User: A lysine on one helix of my target, a bacterial serine/threonine protein kinase, meets all three CDR loops of my nanobody. What surrounds it?

Target: MKRIKEACICQTLHFMLKEDVGHDYAVRVVRDEIKKYKESLENSKTKYKILEETEQADGSVIIKIKKQYNTAPVGSYLD

Starting nanobody: QVQLVESGGGLVQAGGSLRLSCAASRRTVSLSIMAWFRQAPGKEREFVAKINWIRGSITYGDSVKGRFTISRDNAEYLVYLQMDSLKPEDTAVYYCAASLTPSSGWSESYVDYWGQGTQVTVSS

This is the structural model for those sequences.
């Protein structure tokens, strides 16, 4: 077991459009994937905070997030 | 940046109804929680209602339960507050609020974006 007092994970996720389909459909898929991602965060009971969610010019989305590392205490790192 | 714009406020007699709207001013993928707060002069801001898009849940403040209804237009990033059976005590500036994080332990401290507010005045 590692001697970790407090930790968090910082992630930047770029949700890409599907290729070889209509643009409107690809955008809807991205939105559905993000909804499912957020549902999974809630279901996992992992502590987290979404810092940014920004639609790009092409309809893809970037999410910046801080998350609990395994079960380690987060301290003030999500603040 | 997301900007929230409230509309639909105004003057109404007690027992009447109003419908408030809140629109996001830019295209954004998801505002996971949208909510209404209100503030009367000289009082602290009070929670009115929220809708959690991710969990599909709706919560009301005790003072408005049974009289107010929050709803969302999924296609347009619009949130509505239908206010029925209005009382003079409902007089306040009503604020739209939104957050990116859909936490089940959500509170006002999670709000990422605030609207400018719309005045609702209920005369006796």
């Amino acid at each position: 077991m590692k001697r970790i007092k407090e930790a968090c994970i910082c992630q930047t996720l770029h949700f890409m459009l599907k290729e070889d389909v209509g643009h409107d459909y690809a955008v809807r898929v991205v939105r559905d994937e993000i909804k499912k991602y957020k549902e999974s965060l809630e279901n996992s009971k992992t502590k987290y905070k979404i810092l940014e969610e920004t639609e790009q010019a092409d309809g893809s989305v970037i999410i910046k997030i801080k998350k609990q590392y395994n079960t380690a205490p987060v301290g003030s790192y999500l603040d | 940046q997301v900007q929230l714009v409230e509309s639909g406020g105004g003057l109404v007699q007690a027992g009447g109804s109003l419908r408030l709207s809140c629109a996001a001013s830019r295209r954004t993928v998801s505002l996971s929680i949208m909510a209404w707060f209100r503030q009367a002069p000289g009082k602290e801001r009070e929670f009115v209602a929220k809708i959690n898009w991710i969990r599909g849940s709706i919560t009301y403040g005790d003072s408005v339960k049974g009289r107010f209804t929050i709803s969302r237009d999924n296609a347009e990033y619009l949130v509505y507050l239908q206010m029925d059976s209005l009382k003079p005590e409902d007089t306040a500036v009503y604020y739209c609020a939104a957050s990116l994080t859909p936490s089940s332990g959500w509170s006002e401290s999670y709000v990422d974006y605030w609207g400018q507010g719309t005045q609702v005045t209920v005369s006796s």

Reply: That is the target's Lys38, on a helical face running from Arg31 to Asn43, beside a strand carrying Tyr48, Ile50 and Glu53. Numbering is sequential along each chain, with no antibody scheme. Replaced residues are the binder's, and the partners I name for them are the target's. All structures and binding changes here are computed predictions, not measurements.

User: What does Ser30Leu/Leu100Thr do?

Reply: In CDR1, Ser30 hydrogen-bonds to Lys38 and, through its backbone, Glu53. In CDR3, Leu100 lies against Ile50, Glu52 and Glu53. The pair is predicted to weaken binding greatly, and no reliable pose emerges. Leucine may crowd position 30, or threonine may cover the strand poorly.

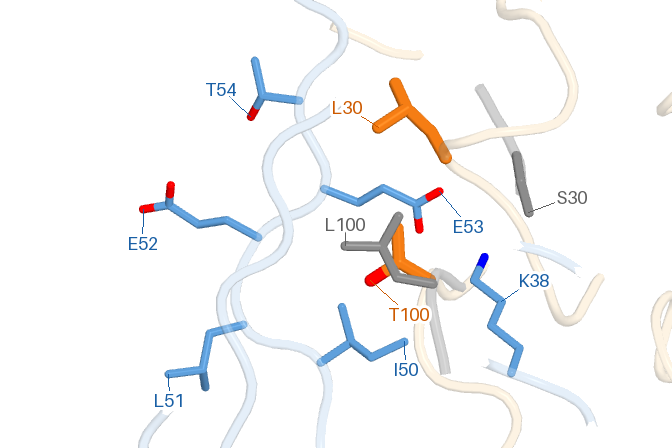
Ser30Leu/Leu100Thr near target Lys38, Ile50 and Glu53, with old side chains gray, new ones orange and target residues blue. In every panel, a dashed line is a polar contact in that particular model; some don't hold up in repeat predictions, and the text doesn't count them.

User: And Ile54Leu/Gly105Asp?

Reply: Ile54 in CDR2 rests on Lys35, Lys38 and Glu39, while Gly105 in CDR3 has no lasting partner. This candidate is expected to help and becomes the running best. Leu54 keeps the same neighbors and Asp105 finds none, so their contacts don't explain the gain. Elsewhere, binder Thr28 gains a backbone hydrogen bond with target Glu55.

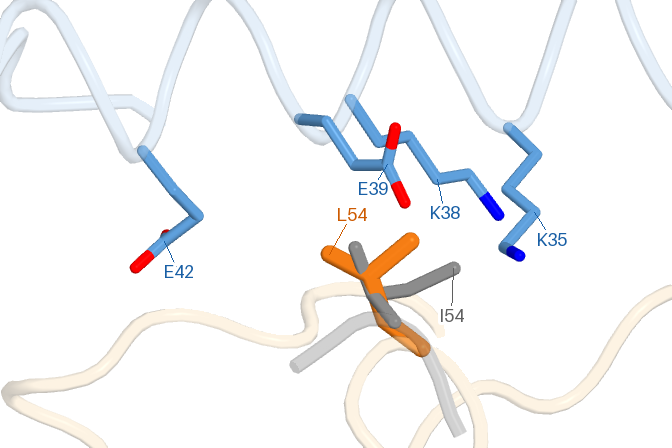
Ile54Leu beside target Lys35, Lys38, Glu39 and Glu42.

User: What about Arg27Asn/Ser30Val/Trp53Leu?

Reply: Ser30 now touches and hydrogen-bonds to Glu53; Arg27 in CDR1 and Trp53 in CDR2 have no steady partners. The prediction is stronger binding, so all three carry forward. Val30 nestles among Arg31, Ile34, Lys35 and Lys38, its backbone bonding to Lys38 and Glu53, while Asn27 and Leu53 stay free. Valine plausibly suits the greasy patch formed by isoleucine and those long side-chain stems, though its share isn't isolated.

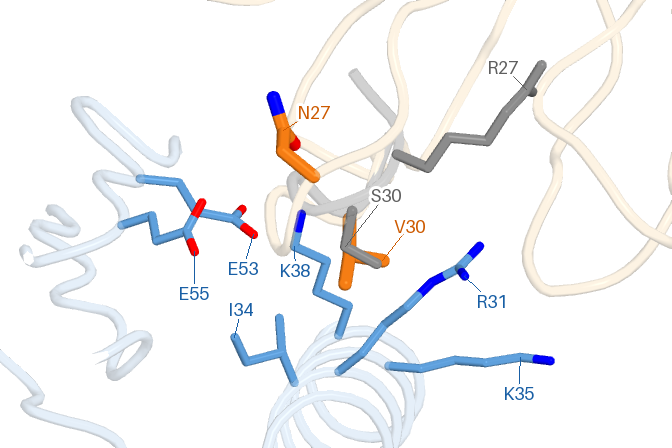
Arg27Asn and Ser30Val near target Arg31, Ile34, Lys38 and Glu53, with the old binder laid onto the new pose.

User: How does Arg55Thr/Asp105His fare?

Reply: Arg55 in CDR2 forms a salt bridge with Glu42 and hydrogen-bonds to Asn43 and the Glu39 backbone. Asp105 by now pairs with Lys47. Replacing both is expected to hurt badly. The nanobody docks differently, with Thr55 unengaged and His105 against Met16, probably because both charge pairs are gone.

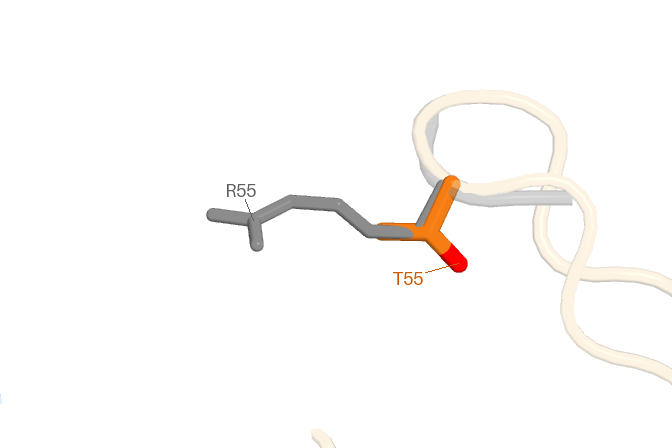
Arg55Thr with the old binder laid onto the new pose and no target residue near enough to draw.

User: And Thr28Tyr/Asn52Asp?

Reply: Thr28 in CDR1 touches Glu55, and Asn52 in CDR2 hydrogen-bonds to Glu42. Binding is predicted to weaken sharply. Tyr28 keeps Glu55 and adds a backbone bond to Arg31, but Asp52 disengages and binder Arg55 loses its salt bridge. Repulsion between aspartate and target Glu42 is a likely contributor.

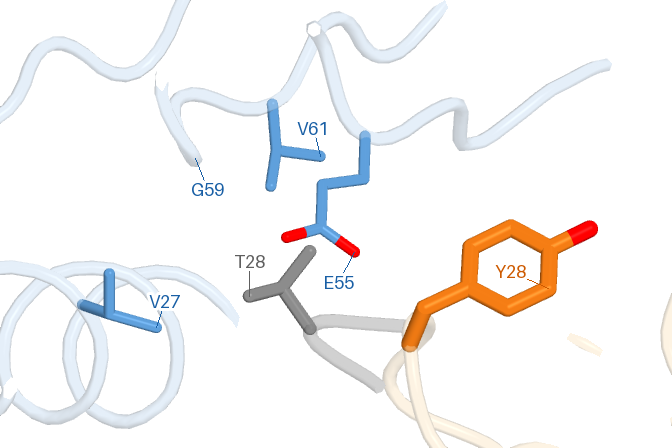
Thr28Tyr near target Val27, Glu55, Gly59 and Val61.

User: What happens with Asn27Thr/Thr101Trp/Pro102Tyr?

Reply: Asn27 is free. In CDR3, Thr101 lies along Tyr48 and Lys49 and hydrogen-bonds to the Ile50 backbone; Pro102 sits among Lys38, Glu42 and Tyr48, with a backbone bond to Tyr48. A large weakening is predicted. Thr27's backbone reaches Arg31, but Trp101 loses the Ile50 bond, and Tyr102 keeps only Glu42 and the backbone link. The big rings may fit poorly between helix and strand.

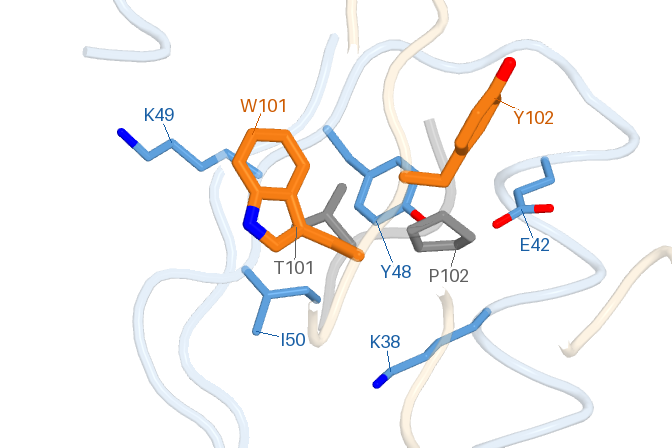
Thr101Trp and Pro102Tyr near target Lys38, Glu42, Tyr48 and Ile50.

User: And Val30Ala/Thr101His/Pro102Ala?

Reply: Val30 covers the Ile34 patch, Thr101 bonds to the Ile50 backbone, and Pro102 lies against Tyr48. This is expected to hurt severely, leaving no trustworthy pose. The alanines offer less nonpolar surface and histidine lacks threonine's hydroxyl, any of which could matter.

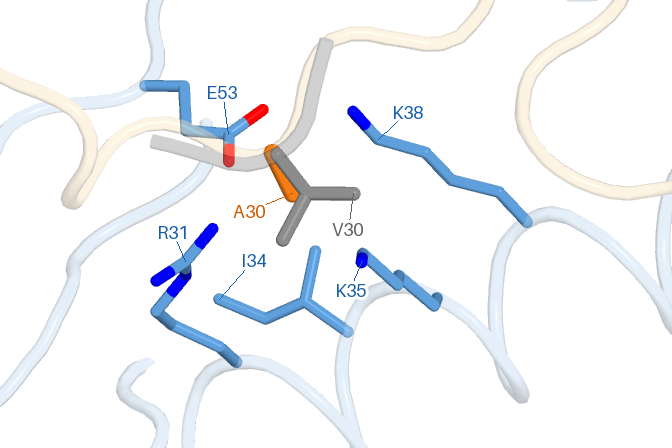
Val30Ala among target Arg31, Ile34, Lys35, Lys38 and Glu53.

User: What of Leu100Ile/Thr101Met?

Reply: Leu100 touches Ile50 and Glu53, with a backbone bond to Lys38, and Thr101 bonds to the Ile50 backbone. The candidate is predicted to weaken binding substantially. Ile100 preserves leucine's contacts, while Met101 touches the strand without hydrogen-bonding to it, and CDR2 loses bonds to the helix. The missing hydroxyl is a reasonable suspect, though isoleucine's shape could also contribute.

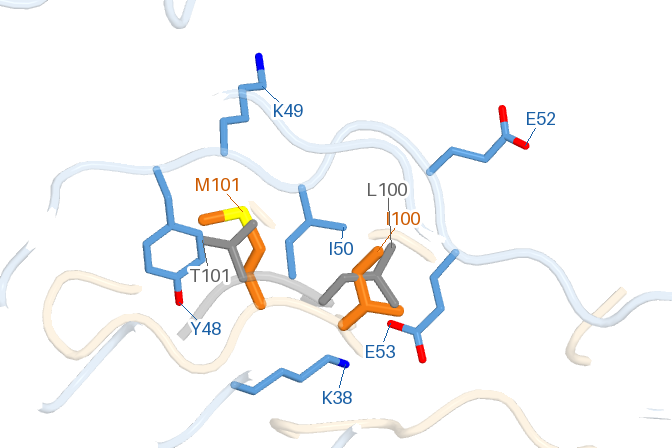
Leu100Ile/Thr101Met near target Lys38, Tyr48, Ile50 and Glu53.

User: And Leu100Asn/Asp105Gly?

Reply: Leu100 covers Ile50, and Asp105 has its salt bridge with Lys47. The change is expected to hurt a great deal, and no dependable pose results. Asparagine is probably too polar a cover for isoleucine, and glycine cannot pair with lysine.

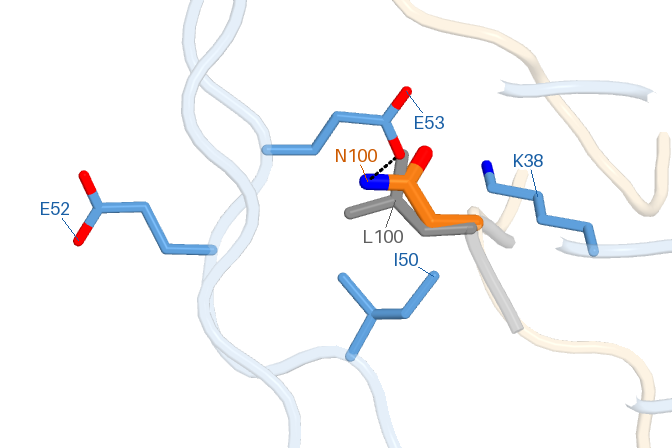
Leu100Asn beside target Lys38, Ile50, Glu52 and Glu53.

User: How about Val30Ser/Asn52Ser/Arg55Lys?

Reply: Val30 fills the Ile34 patch, while Asn52 and Arg55 both engage Glu42. Weaker binding is predicted. Ser30 trades nonpolar contact for hydrogen bonds to Arg31 and Glu53, and Ser52 only grazes Glu42. Lys55 still bonds to Asn43 but makes no salt bridge, suggesting that positive charge alone cannot replace arginine's reach and shape.

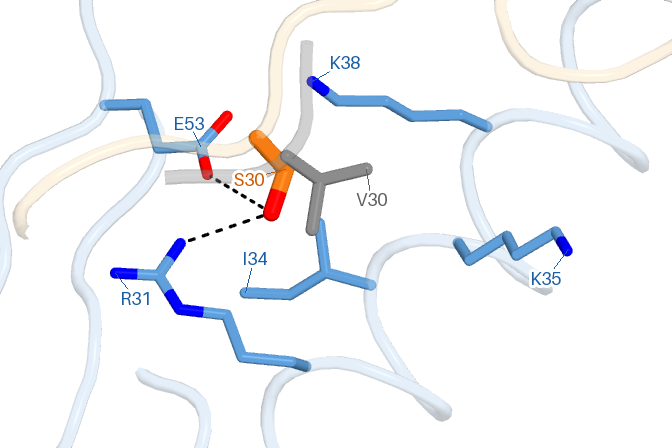
Val30Ser among target Arg31, Ile34, Lys35, Lys38 and Glu53.

User: And Pro102Val/Ser109Gly?

Reply: Pro102 contacts Lys38, Glu42 and Tyr48, while Ser109 in CDR3 brushes Lys49. The pair is expected to hurt. Gly109 still brushes Lys49, but Val102 keeps only Glu42 and the backbone bond to Tyr48, and binder Arg55 loses its salt bridge. Proline's ring may hold the loop in a shape that valine cannot.

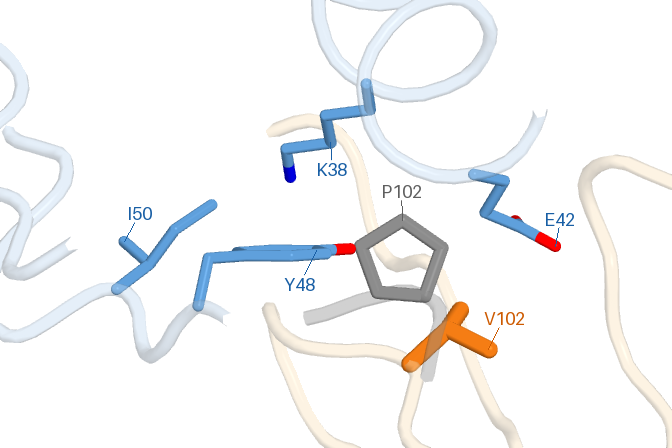
Pro102Val near target Lys38, Glu42, Tyr48 and Ile50.

User: What does Asn52Ser/Ser103Gly do?

Reply: Asn52 hydrogen-bonds to Glu42, and Ser103 in CDR3 skims Tyr48. Together the replacements are predicted to strengthen binding, giving a new running best. Ser52 hardly reaches Glu42, but Gly103's backbone now bonds to it. Binder Pro102 adds contact with target Leu41, and binder Tyr110 bonds to the target's Tyr48 backbone. Glycine's flexibility may let CDR3 settle closer, though serine could share the credit.

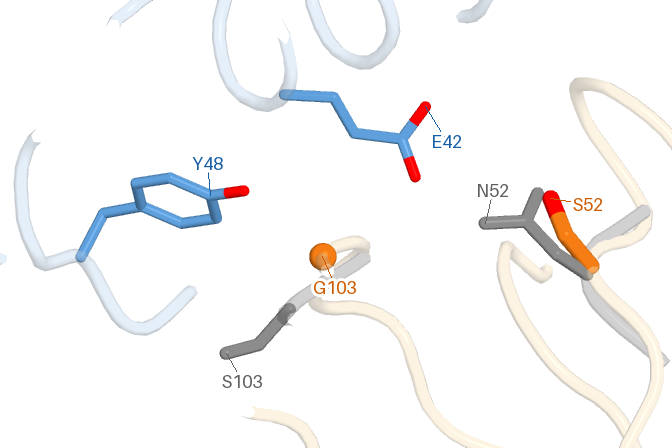
Asn52Ser/Ser103Gly near target Glu42 and Tyr48.

User: And Ser52Thr/Arg55Pro/Gly103His?

Reply: All three meet Glu42: Ser52 faintly, Arg55 by salt bridge and Gly103 through its backbone. Predicted binding weakens drastically, with no credible pose. Proline cannot make the salt bridge, and the other two add bulk where room may be scarce.

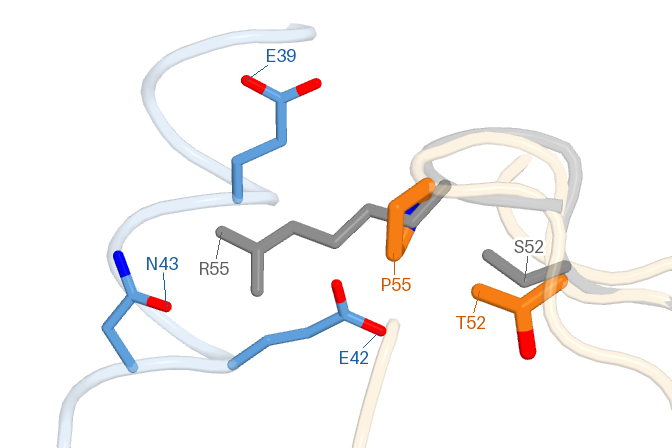
Ser52Thr and Arg55Pro near target Glu39, Glu42 and Asn43, with the variant laid onto the earlier design's pose.

User: What about Leu54His/Pro102Glu?

Reply: Leu54 rests on Lys35, Lys38 and Glu39, and Pro102 on Lys38, Leu41, Glu42 and Tyr48. This is expected to hurt heavily, and the docking becomes uncertain. Both nonpolar side chains turn polar, and glutamate would probably bury a negative charge beside target Glu42.

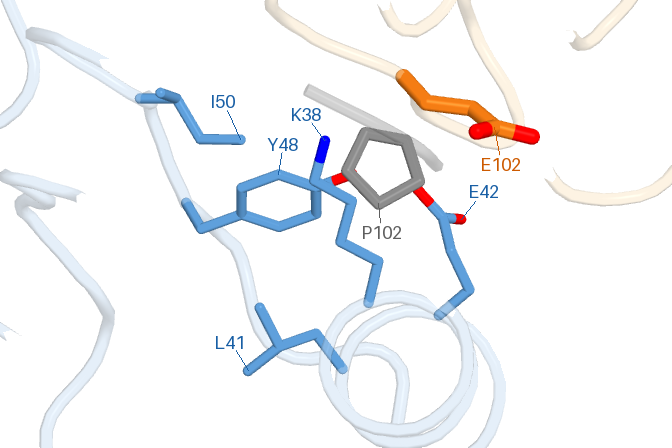
Pro102Glu among target Lys38, Leu41, Glu42 and Tyr48.

User: And Val29Thr/Pro102Ser?

Reply: Val29 in CDR1 leans on Glu53, and Pro102 occupies the niche by Leu41 and Tyr48. The pair is predicted to weaken binding. Thr29 only skims Arg31 and Glu53. Ser102 hydrogen-bonds to Glu42 and Tyr48, but binder Arg55 loses its salt bridge. The new polar bonds apparently don't repay the lost fit.

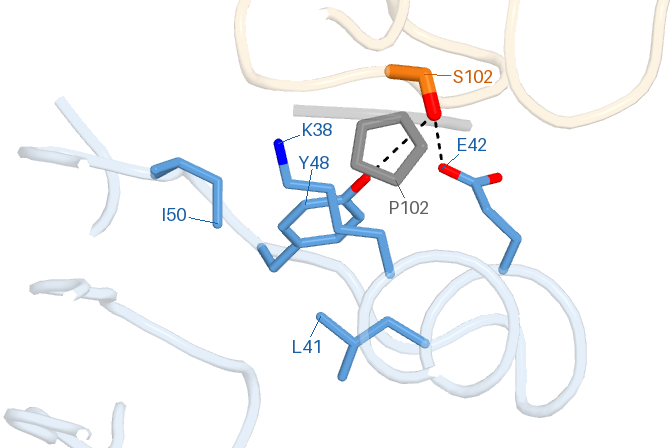
Pro102Ser among target Lys38, Leu41, Glu42 and Tyr48.

User: How does Ser52Thr/Ser109His fare?

Reply: Ser52 lightly touches Glu42, as Ser109 does Lys49. The candidate is expected to hurt considerably. His109 hydrogen-bonds to Lys49 and the Leu78 backbone and touches Asp79, while Thr52 disengages and binder Arg55 loses its bond to the target's Glu39 backbone. These contacts don't readily explain so large a drop.

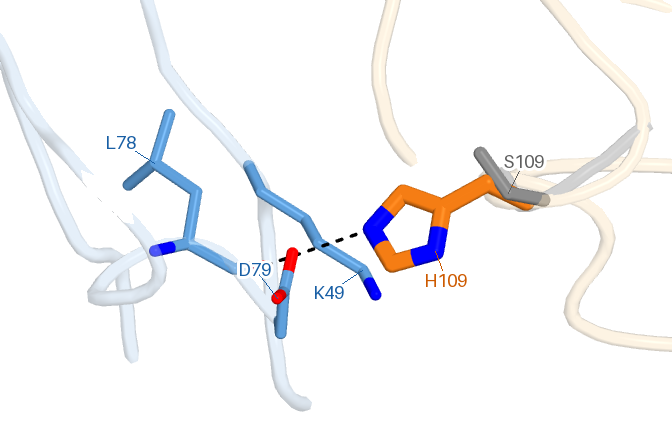
Ser109His near target Lys49, Leu78 and Asp79.

User: And Leu100Arg/Thr101Leu/Gly103Phe?

Reply: Leu100 covers Ile50, Thr101 bonds to that residue's backbone, and Gly103 bonds to Glu42. Much weaker binding is predicted, without a convincing pose. Arginine brings charge near target Lys38, leucine has no hydroxyl, and phenylalanine may crowd the loop.

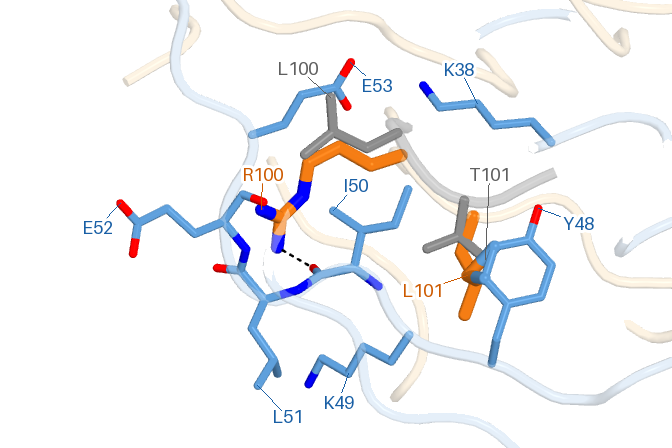
Leu100Arg and Thr101Leu near target Lys38, Tyr48, Ile50 and Glu53.

User: What happens with Asn27Arg/Val30Thr/Leu54Ile?

Reply: Asn27 grazes Arg31, Val30 fills the Ile34 patch, and Leu54 rests on Lys35, Lys38 and Glu39. The combination is expected to hurt. Arg27 makes only glancing contacts, and Ile54 adds Glu42. Thr30 keeps Ile34 and hydrogen-bonds to Arg31 and Glu53, but stops nestling against the lysines. As with serine, a hydroxyl seems a poor trade here, though the other replacements may contribute.

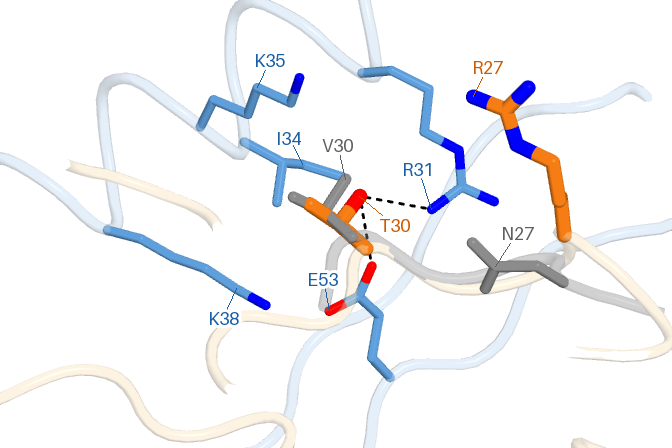
Asn27Arg and Val30Thr near target Arg31, Ile34, Lys38 and Glu53.

User: Which design comes out best, and what does this target want?

Reply: The best carries Arg27Asn/Ser30Val/Asn52Ser/Trp53Leu/Ile54Leu/Ser103Gly/Gly105Asp. It is predicted to bind far more strongly than the start, with a confidently modelled interface.

Final nanobody: QVQLVESGGGLVQAGGSLRLSCAASRNTVVLSIMAWFRQAPGKEREFVAKISLLRGSITYGDSVKGRFTISRDNAEYLVYLQMDSLKPEDTAVYYCAASLTPGSDWSESYVDYWGQGTQVTVSS

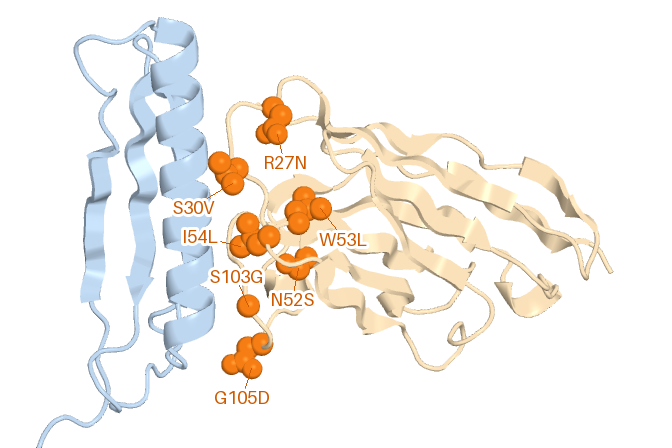
The final complex, with the target pale blue, the binder pale orange and side chains that differ from the start as orange spheres.

Every candidate combines replacements, so single-position preferences are inferences. Along the target's helix, the predictions favor compact nonpolar side chains, with binder Val30 on the Ile34 patch and binder Leu54 across Lys35, Lys38 and Glu39. Target Glu42 is best served by the binder's Arg55 salt bridge and Gly103 backbone, with a small serine at position 52.

Along the strand, they favor binder Leu100 over target Ile50, a Thr101 hydroxyl bonded to that residue's backbone, and Pro102 wedged between target Leu41 and Tyr48. Binder Tyr110 adds a bond to the strand's backbone.

They disfavor polar replacements at binder positions 30, 54, 100 and 102, bulky side chains at 101 through 103, negative charge near target Glu42, and the loss of binder Arg55. Extra hydrogen bonds at the rim are not expected to make up for a disturbed center.